The target was a bacterial hydrogenase expression/formation protein, or possibly one domain of it: MFSPLMQQIITREGLPVLSAETLDGFAQDAGDMVLMVGGDWKRHVEVNDLAVILPELLKAAGGQLTGAVLDRASEREIQTRFRFNRYPVLIFLRDGQYLGRIQKVLDWADYIAEINAILARAPSDPPPYEFPDGCAPAQTAN

The starting design was an 81-residue minibinder: NNDRGRLFSRGAVKVVAEIFLDFLKAQGIDTEDEALLRRLARAFIRDRFPALANNPEARELVEEAIDEMARQAIEYFRRNR

Structure prediction before any mutation:
Amino acid sequence: MFSPLMQQIITREGLPVLSAETLDGFAQDAGDMVLMVGGDWKRHVEVNDLAVILPELLKAAGGQLTGAVLDRASEREIQTRFRFNRYPVLIFLRDGQYLGRIQKVLDWADYIAEINAILARAPSDPPPYEFPDGCAPAQTAN
Amino acid sequence: NNDRGRLFSRGAVKVVAEIFLDFLKAQGIDTEDEALLRRLARAFIRDRFPALANNPEARELVEEAIDEMARQAIEYFRRNR
């Protein structure tokens, strides 16, 4: 489950909690959104850092960015879909399509700069997985 | 035991203090009065971080954040006079 602090923030801020099944419908209605994928808070101390910061990031976006949190059960499916390998992560979507991600806690000004850069992008496929030794499976050519 | 027993890292405390300083600058507040800055910081946390303000397990962390918020603000306003 979520950490006690993260659960309190979700409840008090009214952050939607999404599953793999509800994400697409929500994302298409939201326009520009950020999805927080926390991971196991007992293994990733930064989960609480990001949970505290996320509502402030949404306020700084001035209503242009809808925030949501992914439920713990959907994390592996969403990890496979968006091809990230670090927790916690922020995934940015436009109309359900990938824009970018932030995989670490940043200084405040760096968050603002990175979010602005991400929101200026066009939707794209997520980047390939990073593998330390060995090849990723070949993808079907386009 | 570095950050392992904490609700969040010291780095996150510094981020909260940066958010507060930006708020003060946007409001046109310019003061080195530590007692006033601490009162403003506590009100800011109550308003902007209610999950921390109302969490008994966060009391020590909130005081640490208020200390850093006041420290950064005083240093900034002294340096820019």

The target's site combined nonpolar residues (Leu5, Ile9, Val52, Ile53, Trp108) with polar and charged ones (Gln8, Arg12, Asn48, Asp49, Glu56). The binder met it with an N-terminal loop, its first helix, and the stretch where its second helix turned into the third. Each step tested one mutation against the baseline, the best design so far. All structures and binding effects were predicted, not measured, and may be mistaken.

## Step 1: I19W

Predicted affinity fell with I19W, in the binder's first helix. Ile19 had rested against target Glu56 and Trp108, whereas the variant could not be placed with confidence. The indole may have been too bulky for that space.

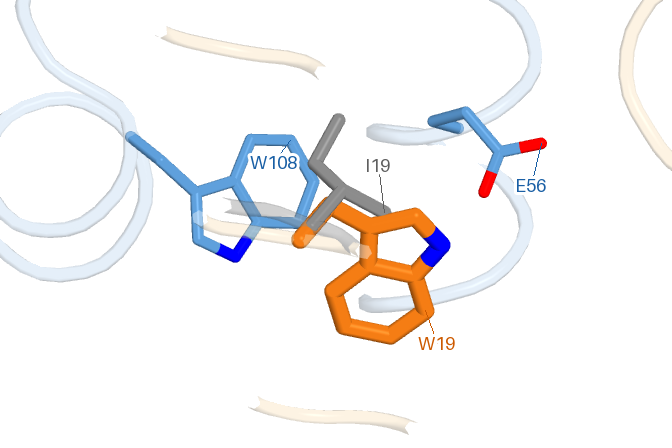
I19W laid onto the baseline pose near target Glu56 and Trp108, with the old side chain gray, the new one orange and target residues blue. Here and below, any dashes link polar atoms that lie close in one sampled model; the description keeps to bonds found in a majority of the models.

## Step 2: S9H

The loop mutation S9H was computed to be unfavorable. Binder Ser9 had hydrogen-bonded to target Asp49 through both backbone and side chain. No reliable pose emerged for histidine, whose ring probably could not replace a small hydroxyl beside the carboxylate.

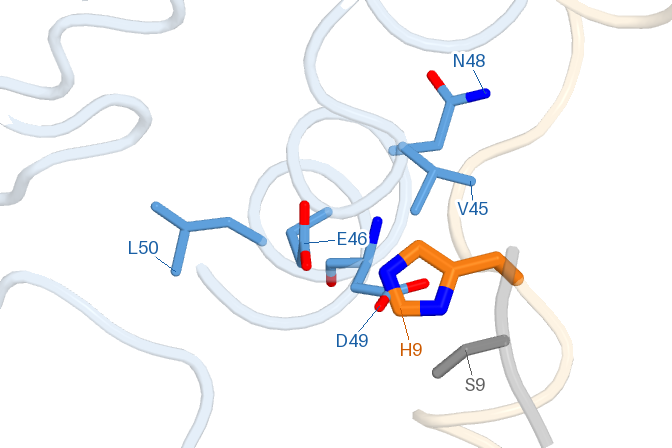
S9H laid onto the baseline pose near target Glu46, Asn48 and Asp49.

## Step 3: A12N

A12N, in the first helix, had a negative predicted effect. Binder Ala12 had sat against target Asp49. The variant's placement was uncertain, but partly burying an amide without suitable hydrogen-bond partners could have been costly.

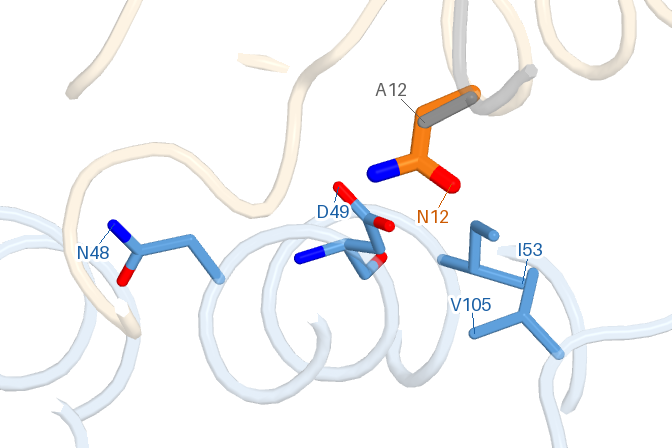
A12N overlaid on the baseline pose with target Asn48, Asp49, Ile53 and Val105.

## Step 4: F49R

The calculation disfavored F49R, in the loop after the second helix. Binder Phe49 had covered target Val52 and Glu56. Arginine could in principle pair with that glutamate, but no dependable complex resulted, suggesting that the ring's nonpolar surface mattered more.

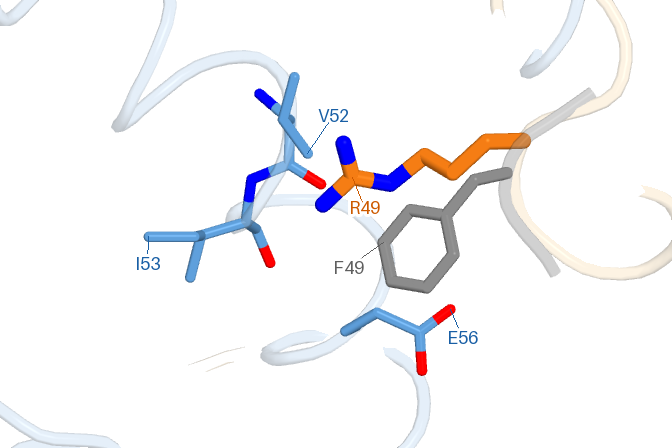
F49R laid onto the baseline pose beside target Val52, Ile53 and Glu56.

## Step 5: A12F

A12F left predicted affinity about the same and was not kept. Binder Phe12 retained the contact with target Asp49 and also reached Val52, while target Leu5 traded its contact with binder Leu52 for one with Phe8. Since a large ring fitted, asparagine's problem had more likely been polarity than size.

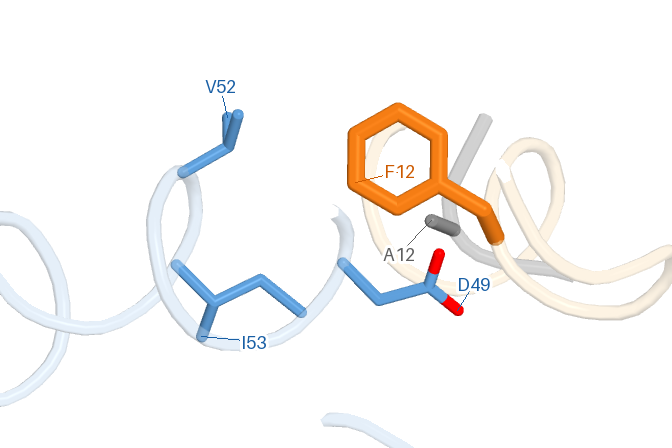
A12F with target Asp49, Val52 and Ile53.

## Step 6: L7F

With L7F in its N-terminal loop, the binder was predicted to bind worse. The backbone of its Leu7 had hydrogen-bonded to target Asn48, and the variant had no trustworthy pose. A backbone bond alone did not explain the side-chain preference.

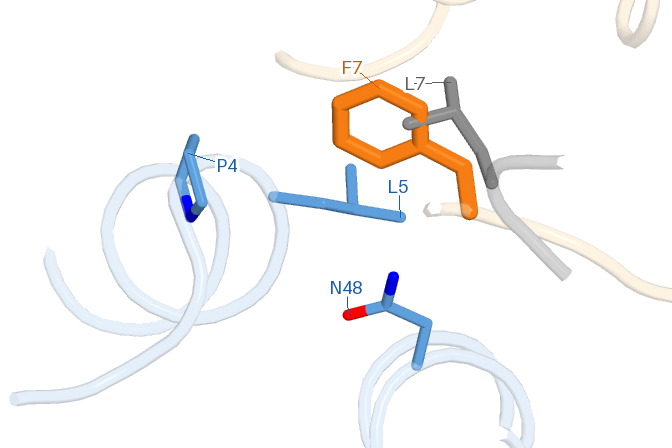
L7F overlaid on the baseline pose near target Pro4, Leu5 and Asn48.

## Step 7: E18V

The predicted effect of E18V, in the first helix, was negative. Binder Glu18 had lain near the like charge of target Asp107, but it had also leaned on Trp108 and hydrogen-bonded to that residue's backbone. Valine left the pose unresolved. Losing the bond plausibly outweighed any relief from repulsion.

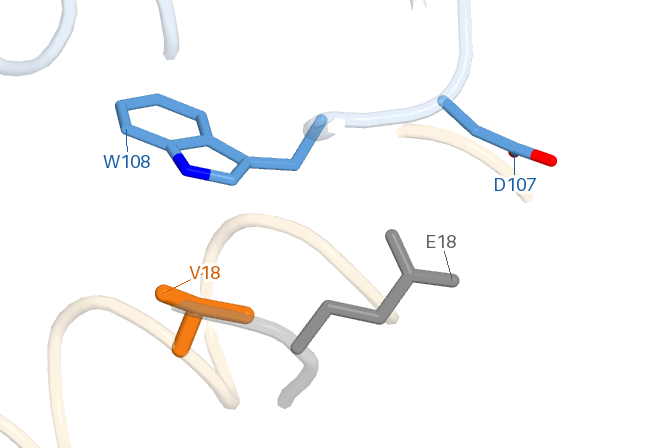
E18V with target Asp107 and Trp108.

## Step 8: A51E

Predicted affinity rose sharply with A51E, in the third helix, and this variant became the baseline. Binder Ala51 had touched target Gln8 and Ile9. Glutamate kept those contacts, extended to target Leu5 and Arg12, and formed a salt bridge with the arginine. Its methylenes apparently supplied packing while its tip met an opposite charge.

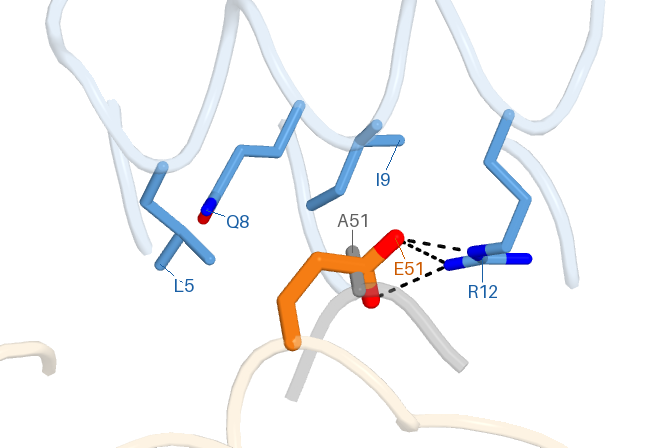
A51E with target Leu5, Gln8, Ile9 and Arg12.

## Step 9: L7N

L7N was strongly disfavored by the calculation. Binder Leu7 had still made its backbone bond to target Asn48, but the asparagine variant could not be positioned reliably. Together with L7F, this hinted that leucine's aliphatic shape helped organize the loop.

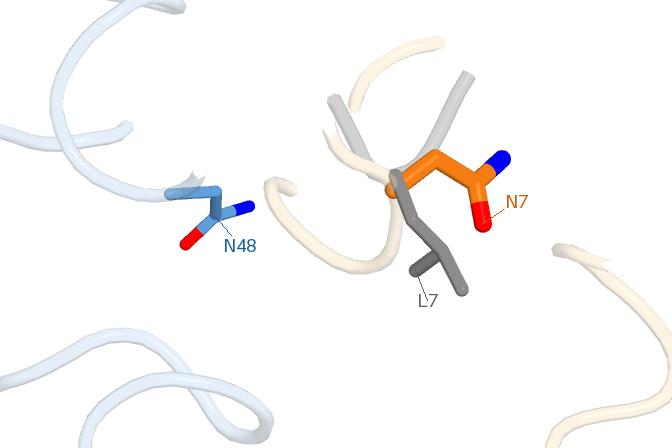
L7N beside target Asn48.

## Step 10: E51Q

The E51Q variant was predicted to bind far worse. Binder Gln51 still touched target Leu5 and Ile9, but lost contact with Gln8 and Arg12, including the salt bridge. Because glutamine nearly matches glutamate in size, charge was the likely source of the earlier gain.

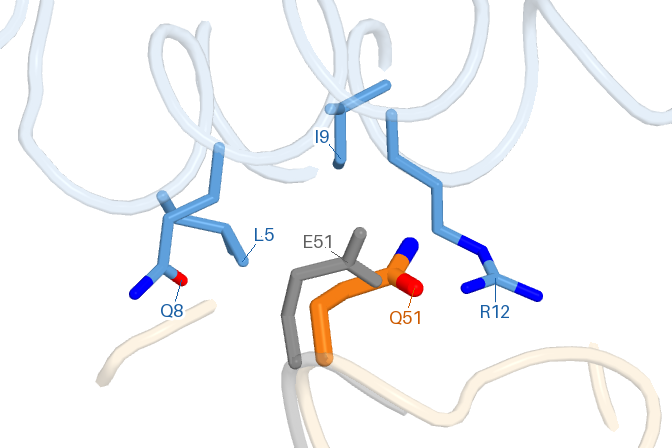
E51Q with target Leu5, Gln8, Ile9 and Arg12.

## Step 11: P50E

P50E, at the start of the third helix, was computed to be highly unfavorable. Binder Pro50 had rested on target Arg12. Glu50 kept that contact and added a salt bridge, and the backbone of binder Asp47 bonded to the same arginine, but binder Glu51 stopped packing against it. The glutamates may have competed for one partner, or the turn may have needed proline's rigidity.

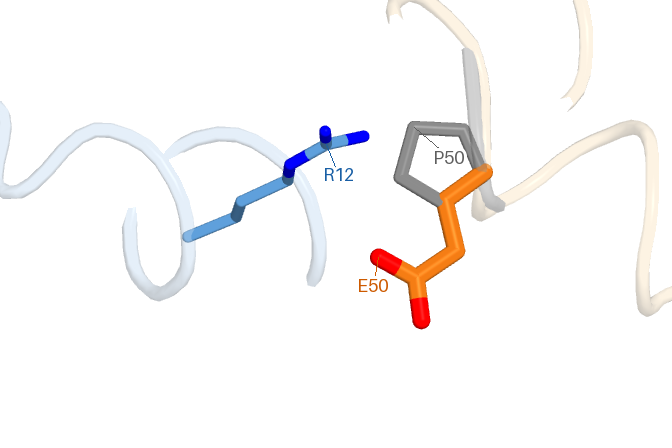
P50E beside target Arg12.

## Step 12: R6V

The loop mutation R6V had a positive predicted effect and joined A51E in the baseline. Binder Arg6 had only grazed target Val45, whereas valine settled against target Pro4. The backbone of binder Gly5 gained hydrogen bonds to target Asn48 and the Leu5 backbone, and that of binder Arg48 bonded to target Arg12. A compact, branched residue may have seated the loop more closely.

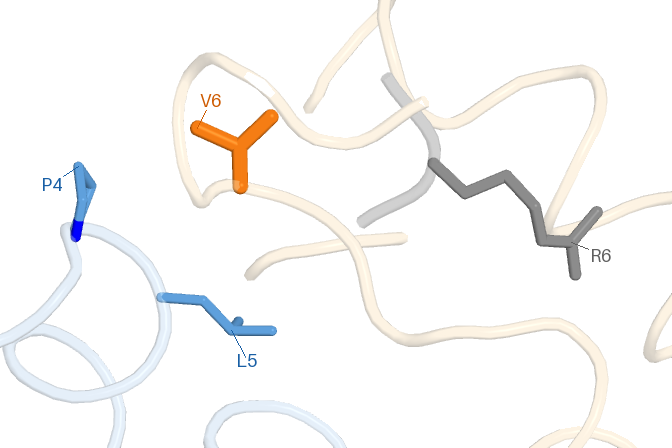
R6V near target Pro4 and Leu5, with the old binder laid onto the new pose.

## Step 13: G11R

G11R, in the first helix, made predicted affinity fall. Binder Gly11 had no consistent target contact, and arginine reached target Val105. However, packing was lost between binder Val6 and target Pro4, and between binder Arg48 and target Glu56. The long side chain perhaps nudged the binder out of position.

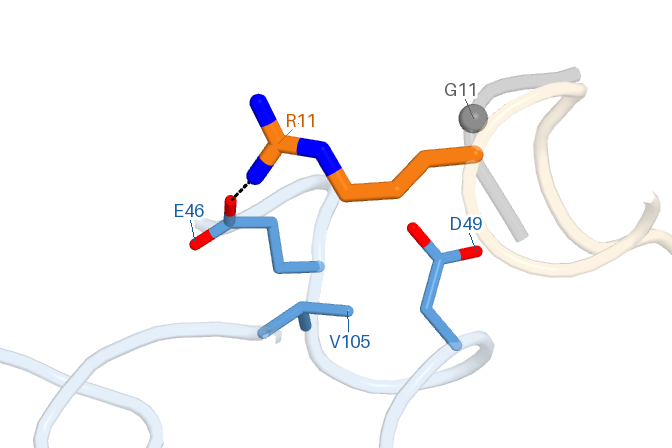
G11R with target Glu46, Asp49 and Val105.

## Step 14: V16I

The calculation strongly disfavored V16I, also in the first helix. Binder Val16 had scarcely reached target Val52. Isoleucine made fuller contact, while the backbone bond from binder Arg48 to target Arg12 disappeared. Crowding was possible, but these changes did not explain so large a drop.

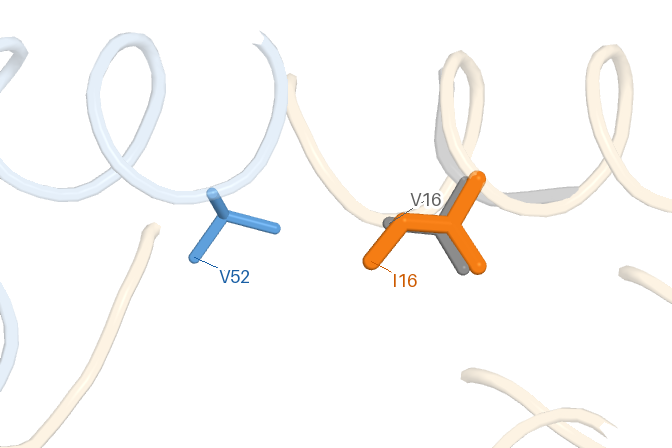
V16I beside target Val52.

## Step 15: A12M

The predicted effect of A12M was roughly neutral, so alanine stayed. Binder Met12 touched target Ile53 as well as Asp49, and binder Arg48 and Phe49 gained contacts with target Lys59 and Glu56, respectively. Meanwhile, binder Phe8 left target Asn48, binder Val15 left target Ile53, and the Arg48 backbone lost its bond to target Arg12. Gains and losses seemed to cancel.

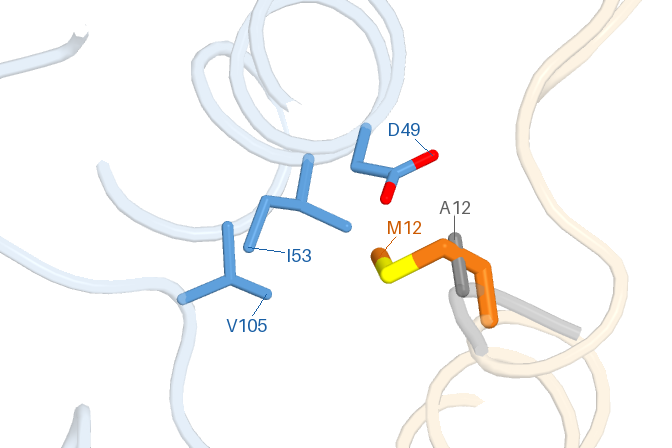
A12M with target Asp49, Ile53 and Val105.

## Step 16: F8I

With F8I in the N-terminal loop, the binder was predicted to bind better, and the mutation was kept. Binder Phe8 had touched target Asn48, Asp49 and Val52, and isoleucine gave up only Asp49. Binder Phe49 and Leu52 regained contact with target Glu56 and Leu5, respectively, although binder Val6 left target Pro4 and binder Arg48 lost its backbone bond to target Arg12. The smaller side chain may have let neighboring nonpolar residues settle in.

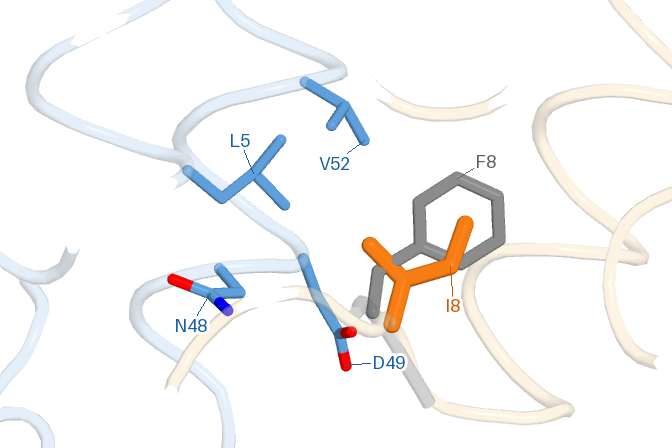
F8I with target Leu5, Asn48, Asp49 and Val52.

## The resulting design

The best design carried R6V, F8I and A51E, and was predicted to bind far better than the start: NNDRGVLISRGAVKVVAEIFLDFLKAQGIDTEDEALLRRLARAFIRDRFPELANNPEARELVEEAIDEMARQAIEYFRRNR

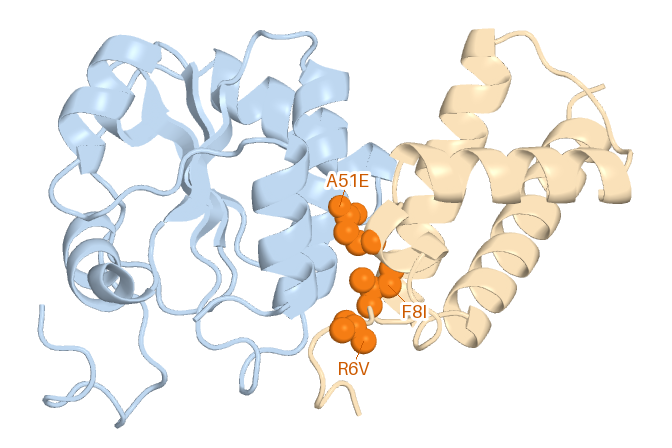
The whole final complex, with the target pale blue, the binder pale orange and the side chains changed by R6V, F8I and A51E as orange spheres.

Above all, the predictions favored glutamate at binder position 51, paired with target Arg12, with proline retained at 50. In the binder's loop, they favored valine at 6, leucine at 7 and isoleucine at 8, with the backbone bonding to target Leu5 and Asn48 and a small hydroxyl at 9 meeting target Asp49. Binder Val15, Ile19 and Phe49 supplied nonpolar cover around target Val52, Ile53 and Trp108, while binder Glu18 bonded to the Trp108 backbone and binder Arg48 paired with target Glu56. Binder position 12 accepted small or large nonpolar residues.

The predictions argued against a polar amide at binder positions 7 or 12, extra bulk at 9, 11, 16 or 19, a ring at 7, valine at 18, arginine at 49, and a second acid at 50. A new contact was often not enough, and had to be weighed against those lost elsewhere.